The target is a PqqD family protein from Brevibacillus: MRIFTKKQHRNLLTMRPILAKRITLEKTEEGISTVIIPRDSWLERLSVRYLRQPAVFRIKLDTLGSYVITRCTGAHTVAEIADEIRHEFGEQAEPVLPRLSQFLQMIDSNQWVTWREHE

The starting design is a 68-residue minibinder: DPEEFELELDEDMLEALKNFQDQAKEKLEEVRKRGDEDDEEEEEILEFMIQYYEFQYNRFLKILRKQL

The two are predicted to dock like this:
Amino acid sequence: MRIFTKKQHRNLLTMRPILAKRITLEKTEEGISTVIIPRDSWLERLSVRYLRQPAVFRIKLDTLGSYVITRCTGAHTVAEIADEIRHEFGEQAEPVLPRLSQFLQMIDSNQWVTWREHE
Amino acid sequence: DPEEFELELDEDMLEALKNFQDQAKEKLEEVRKRGDEDDEEEEEILEFMIQYYEFQYNRFLKILRKQL
Repeated sequence: MRIFTKKQHRNLLTMRPILAKRITLEKTEEGISTVIIPRDSWLERLSVRYLRQPAVFRIKLDTLGSYVITRCTGAHTVAEIADEIRHEFGEQAEPVLPRLSQFLQMIDSNQWVTWREHE
Repeated sequence: DPEEFELELDEDMLEALKNFQDQAKEKLEEVRKRGDEDDEEEEEILEFMIQYYEFQYNRFLKILRKQL
């Protein structure tokens, strides 16, 4: 959890989340995203080949999670994403920064994103 | 609607992991019924898989609950 440690003095708001290359998103017309995670570890490959299980995990996000994850392209800082959430959802999304931070911590801890510093 | 603004607990994913574990348990029972001496490695692998699915279930459950 590189960006969320107590020893990290960088400002989260200026960082840019980038969806990890191995992660794929499937989107509906309603804007809901499903996160597709390949099952690449040794045991997971056995699960797929020997037990004939599906090759990916599929995790459906809610509206706010879908909105955020589609903006994890490296083009947007956390501050910019927060402002976009406020514009799109208004008071229903408040408190934006705590909720966004918690979501970003969750996807970072699962290695769904990497980070780039603001230039 | 509060459900639109929070990550839901993904029942489909949690159910899938439970089904994966049950499938592995059924396979382990089949292997044990055969009773072949060569099945020891297969039994160990299946036991690891069963534990792995339970670990993943608990991991995803905790992650999804943090969104709430």

Every structure and binding outcome described here is a computed prediction, not a measurement.

## Mutant 1: p.Glu4Ala + p.Glu6Gln + p.Leu7Met

In the binder's N-terminal loop, Glu4 grazes target Asp62 and Leu64, Glu6 has no lasting contact, and Leu7 brushes target Lys60 and Met106. Predicted affinity falls, so the starting design remains the parent sequence. Ala4 stays peripheral, Gln6 makes a backbone hydrogen bond with target Asp62, and Met7 rests against target Leu61, Phe103, Met106 and Trp112. These added contacts do not explain the decline.

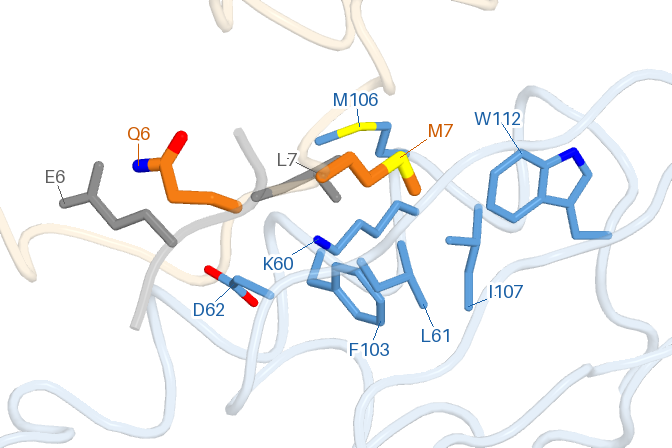
The p.Leu7Met and p.Glu6Gln sites, with old side chains gray, new ones orange and target residues, including Asp62, Phe103 and Met106, blue. Here and below, any dashes link polar atoms that lie close in one sampled model; the text follows the consensus of the predictions, so the two can differ.

## Mutant 2: p.Lys27Arg

Lys27, in the binder's first helix, lies against target Tyr50 and Leu51. The modelled interface deteriorates. Arginine keeps the charge but reaches only Leu51, perhaps because its broad guanidinium group fits less well beside the tyrosine.

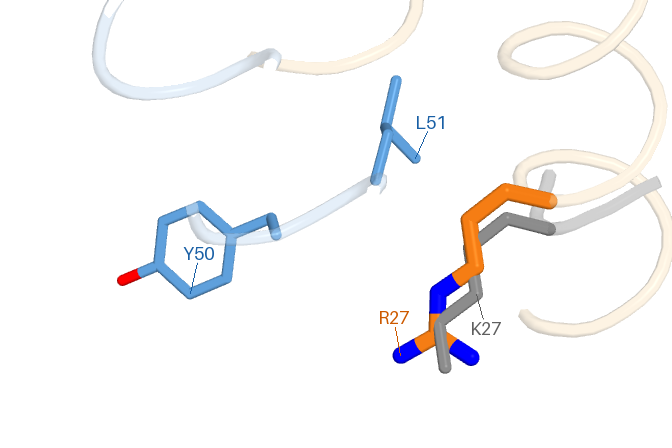
The p.Lys27Arg site beside target Tyr50 and Leu51.

## Mutant 3: p.Phe5Leu + p.Gln23Leu + p.Gln56Ile

Binder Phe5 skims target Asp62, Leu64 and Arg99, and second-helix Gln56 skims target Glu44 and Phe57. First-helix Gln23 hydrogen-bonds to target Gln53 and the Leu51 backbone. The combination is predicted to destabilize the complex severely, leaving no reliable binding arrangement. Leucine cannot supply the hydrogen bonds of Gln23, a plausible cause, although no mutation is tested alone.

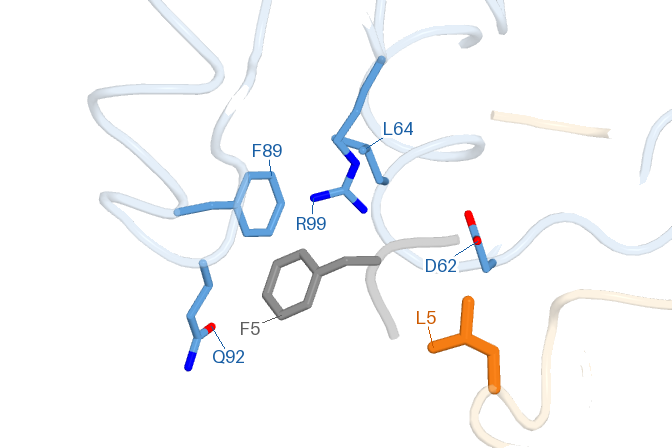
The p.Phe5Leu site superimposed on the parent complex, near target Asp62, Leu64 and Arg99.

## Mutant 4: p.Leu17Ile

Leu17, in the binder's first helix, lightly touches target Phe57. This mutant is predicted to bind more weakly. Ile17 has no persistent contact, the binder shifts, and its Arg59 loses a hydrogen bond to target Asn110. Branching closer to the backbone may disturb how the helix sits.

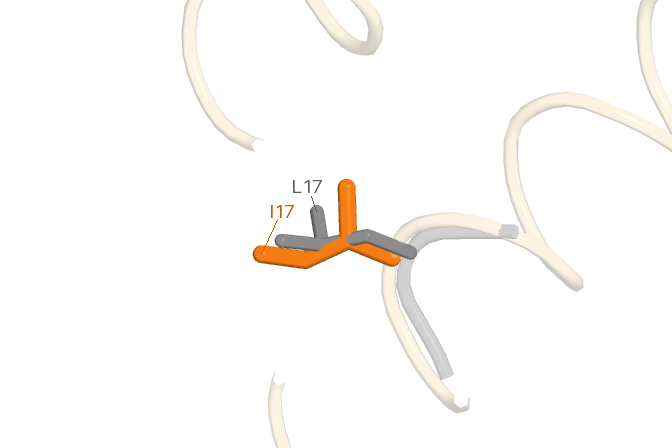
The p.Leu17Ile site, with no target residue near enough to draw.

## Mutant 5: p.Lys27Tyr + p.Phe48Asn + p.Tyr53Asn

Binder Lys27 contacts target Tyr50 and Leu51. In the second helix, Phe48 leans on target Leu43, while Tyr53 hydrogen-bonds to target Ser47 and Gln53. Predicted affinity falls sharply, and no dependable placement emerges. Asparagine is probably too short to replace Tyr53, but the other mutations may contribute.

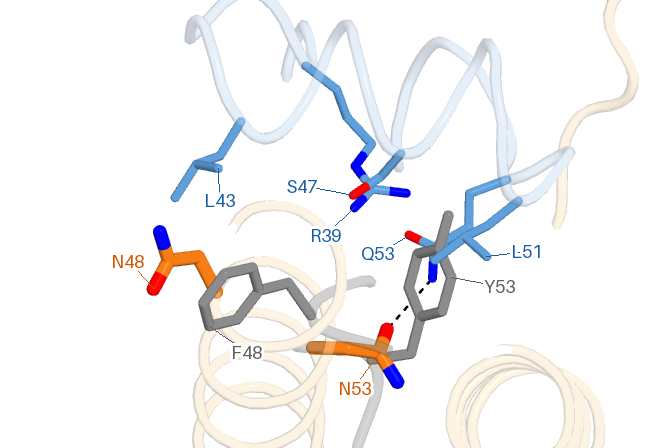
The p.Tyr53Asn and p.Phe48Asn sites near target Leu43, Ser47 and Gln53.

## Mutant 6: p.Glu6Pro

Binder Glu6 makes no sustained contact with the target. The modelled interface improves, and this mutant becomes the parent sequence. Pro6 has no stable partner either, but binder Asp10, Met13 and Leu68 gain packing against target Lys60, Arg58 and Leu100, respectively. Proline may act indirectly by restricting the loop's backbone.

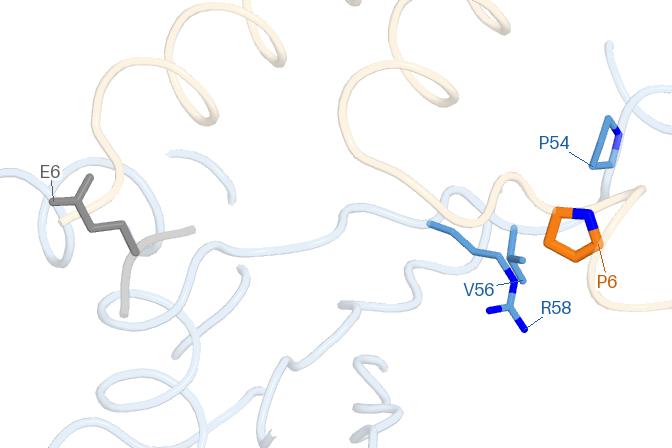
The p.Glu6Pro site with target Pro54, Val56 and Arg58.

## Mutant 7: p.Asp12Ser

Asp12, early in the binder's first helix, has no regular target partner. The mutation is predicted to destabilize the complex. Ser12 only grazes target Arg58, Ile59 and Lys60, and the binder moves, losing the hydrogen bond from Asp10 to the target's Lys60 backbone. The negative charge may have helped position the binder beside this basic strand.

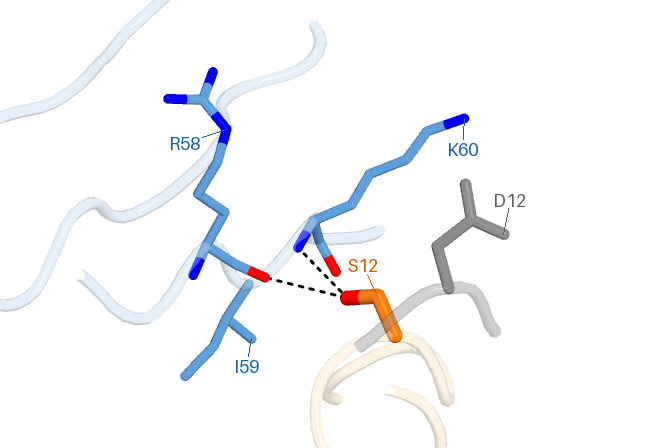
The p.Asp12Ser site beside target Arg58, Ile59 and Lys60.

## Mutant 8: p.Glu4Asp + p.Phe5Pro

Neither Glu4 nor Phe5 in the binder's loop consistently touches the target in the current parent. The mutant is predicted to bind much more weakly. The replacements also lack steady contacts, while binder Asp10 loses target Lys60 and binder Leu68 loses target Phe103. Consecutive prolines might overconstrain the loop, though the aspartate's effect cannot be separated.

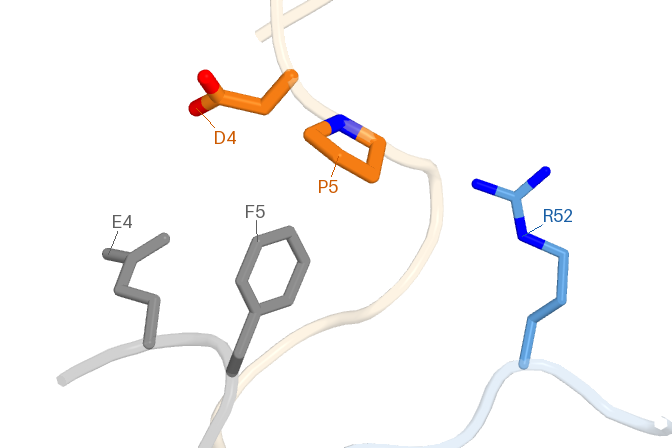
The p.Phe5Pro and p.Glu4Asp sites with target Arg52.

## Mutant 9: p.Tyr53His

Binder Tyr53 both packs against and hydrogen-bonds to target Ser47 and Gln53. With histidine, the modelled interface deteriorates drastically, and the binder has no trustworthy position. This single mutation suggests that a polar ring is insufficient: tyrosine's reach and hydroxyl placement probably matter.

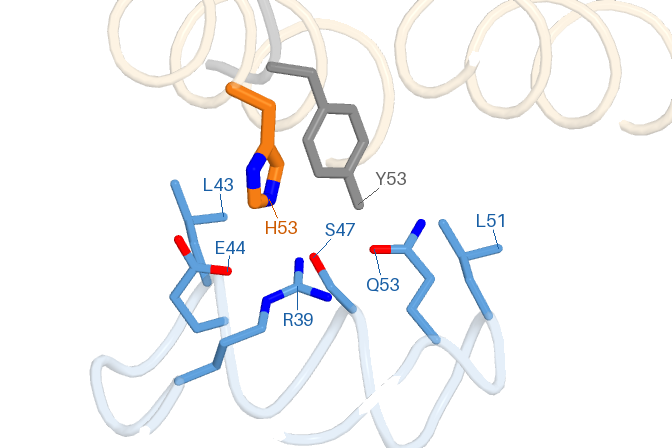
The p.Tyr53His site superimposed on the parent complex, near target Arg39, Ser47 and Gln53.

## Mutant 10: p.Pro6Asp + p.Ile63Phe

Binder Pro6 lacks a steady partner, while second-helix Ile63 nestles against target Met106, Asn110 and Trp112. Predicted affinity falls steeply. Asp6 lies near the like-charged target Asp62, and Phe63 meets target Gln105, Met106, Ser109 and Asn110, but not Trp112, as the binder shifts. Repulsion, loss of proline's rigidity and added bulk are all possible causes.

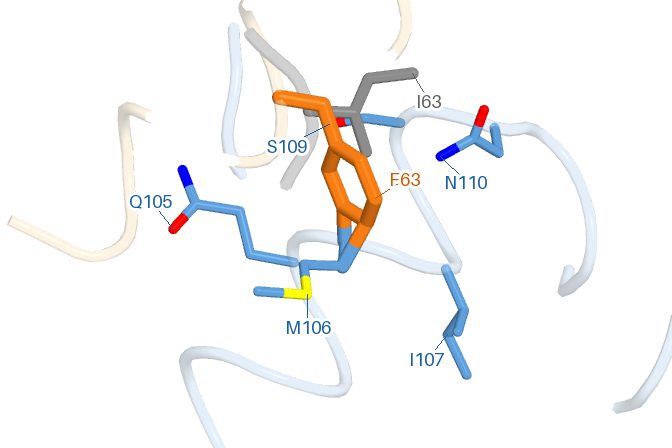
The p.Ile63Phe site near target Gln105, Met106, Ser109 and Asn110.

## Mutant 11: p.Phe20Leu + p.Tyr53Trp

Binder Phe20, in the first helix, covers target Arg39, Gln53 and Pro54, and binder Tyr53 bonds to target Ser47 and Gln53. The pair is predicted to destabilize the complex greatly, and no convincing arrangement is found. Tryptophan lacks tyrosine's hydroxyl and leucine offers no flat ring, so either could be responsible.

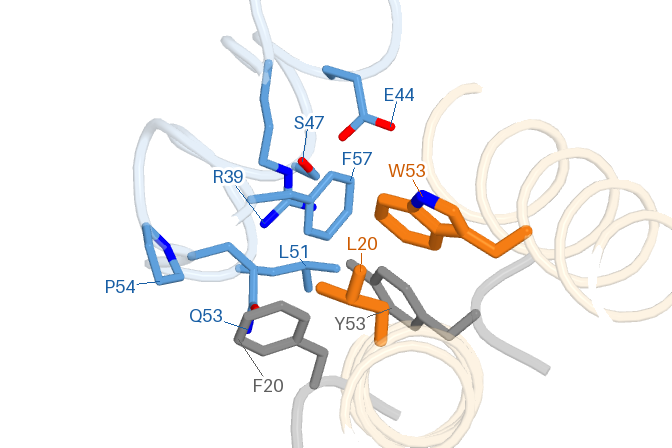
The p.Tyr53Trp and p.Phe20Leu sites near target Arg39, Ser47, Gln53 and Pro54.

## Mutant 12: p.Glu4Asp + p.Glu8Ile + p.Phe60Trp

Binder Glu4 and Glu8 have no lasting contacts, while second-helix Phe60 sits against target Ile37, Phe57 and Ile59. This mutant is predicted to bind more tightly and becomes the parent sequence. In a shifted arrangement, Asp4 brushes target Arg99, Ile8 meets target Phe103 and Met106, and Trp60 contacts target Ile59, Asn110 and Trp112. Better coverage of this largely hydrophobic surface may explain the gain, which belongs to the mutations jointly.

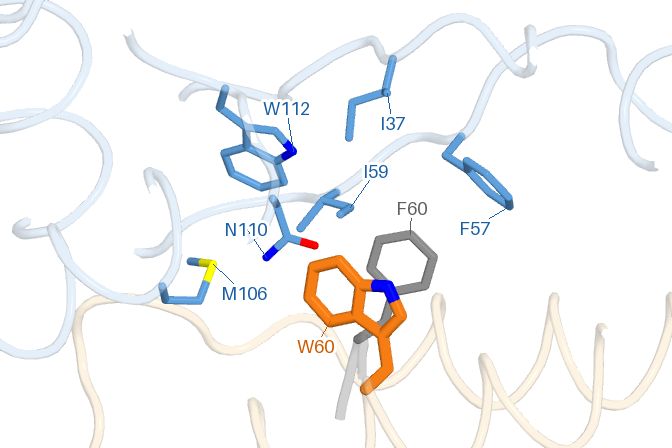
The p.Phe60Trp site near target Ile59, Asn110 and Trp112.

## Mutant 13: p.Leu7Ser

Binder Leu7 now lies against target Leu64, Gly65, Arg99 and Phe103. Predicted affinity is essentially unchanged, and the parent is kept. Ser7 still touches Phe103 and adds backbone hydrogen bonding with target Asp62, which may offset the lost hydrophobic packing.

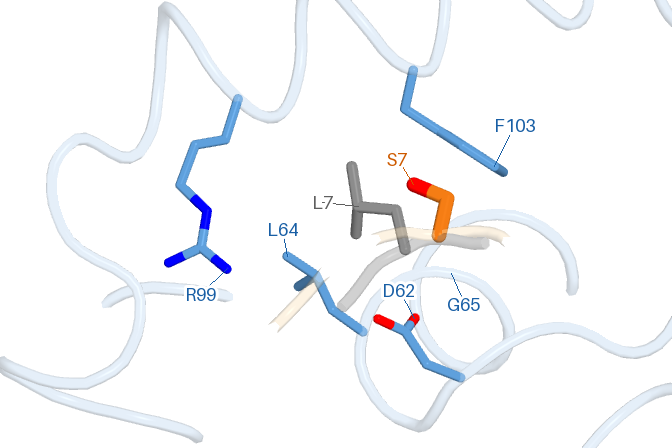
The p.Leu7Ser site near target Asp62, Leu64 and Phe103.

## Mutant 14: p.Ile8Leu

Binder Ile8 rests on target Phe103 and Met106. The modelled interface holds about steady, so isoleucine stays. Leu8 contacts target Ile59 instead, suggesting that the loop can trade one hydrophobic partner for another.

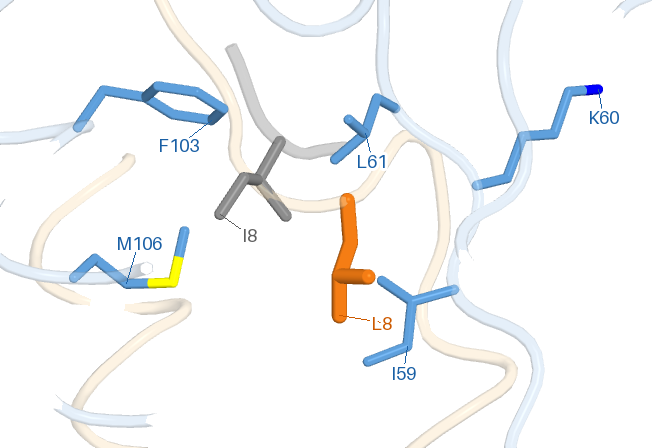
The p.Ile8Leu site near target Ile59, Phe103 and Met106.

## Mutant 15: p.Lys27Tyr + p.Met49Leu

Binder Lys27 touches target Tyr50 and Leu51, and second-helix Met49 spans target Leu43 and Leu46. Together, the mutations are predicted to destabilize the complex markedly. Tyr27 retains only Leu51, Leu49 retains only Leu43, and binder Glu42 loses its hydrogen bond to target Tyr50. Long, flexible side chains may follow this target helix better, though neither mutation is isolated.

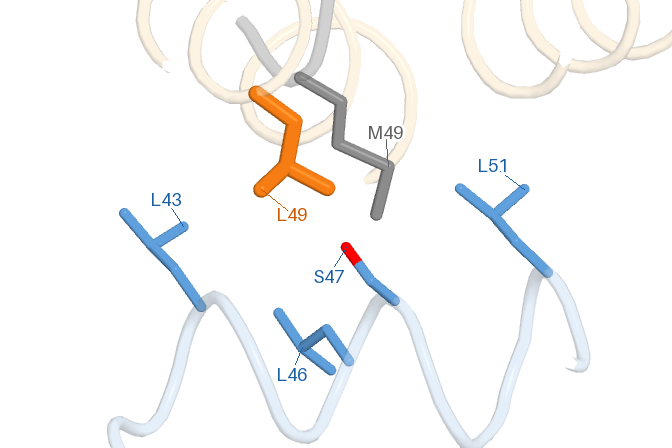
The p.Met49Leu site beside target Leu43, Leu46 and Leu51.

## Mutant 16: p.Phe48Gln + p.Arg59Tyr

In the binder's second helix, Phe48 contacts target Trp42 and Leu43, and Arg59 hydrogen-bonds to target Asn110. Predicted affinity rises, and both mutations are kept. Gln48 touches only Leu43, while Tyr59 preserves the Asn110 hydrogen bond and adds packing against that residue. The ring may supply the gain, but glutamine's share is unknown.

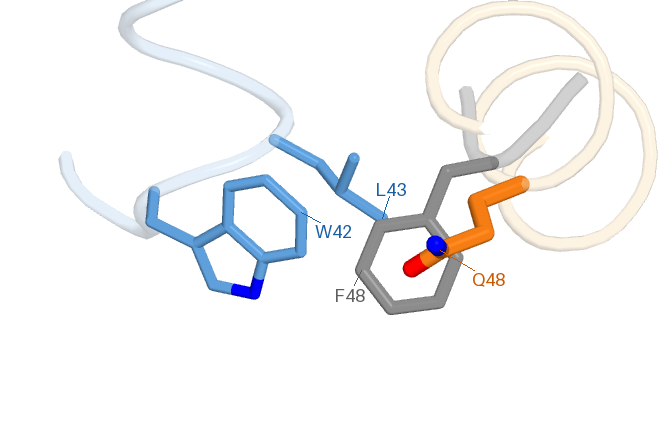
The p.Phe48Gln site beside target Trp42 and Leu43.

## The resulting design

Mutant 16 is the best design overall, with a confidently modelled interface and predicted affinity far above the start. It carries p.Glu4Asp + p.Glu6Pro + p.Glu8Ile + p.Phe48Gln + p.Arg59Tyr + p.Phe60Trp.

Its sequence is: DPEDFPLILDEDMLEALKNFQDQAKEKLEEVRKRGDEDDEEEEEILEQMIQYYEFQYNYWLKILRKQL

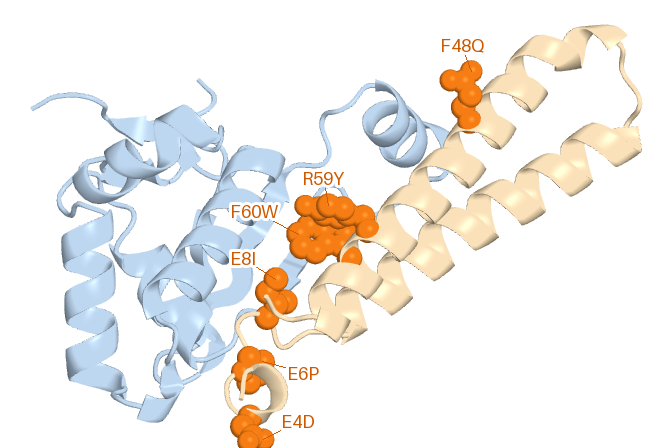
The final complex, with the target pale blue, the binder pale orange and side chains that differ from the start as orange spheres.

## What the target wants

The predictions most clearly favor tyrosine at binder position 53, which ends up hydrogen-bonded to target Arg39 and Ser47. Every mutant replacing it loses a reliable binding arrangement. Nearby, they favor keeping aromatic Phe20 and hydrogen-bonding Gln23 against target Gln53, and flexible Lys27 and Met49 along the target helix bearing Leu46 and Leu51. Among these, only Lys27 is tested alone.

Around target Ile59, Met106, Asn110 and Trp112, the favored combinations provide large aromatics at binder positions 59 and 60 and an aliphatic residue at 8. Proline suits binder position 6. In the final model, binder Phe5 lies against target Leu64 and Phe89, while binder residues 7 and 9 pair their backbones with target Asp62 and Lys60. Position 7 tolerates serine, and 48 need not be aromatic.

The predictions argue against the seemingly mild p.Leu17Ile, p.Lys27Arg and p.Asp12Ser. With less certainty, they also discourage proline at binder position 5, phenylalanine at 63 and an acidic residue at 6 facing target Asp62.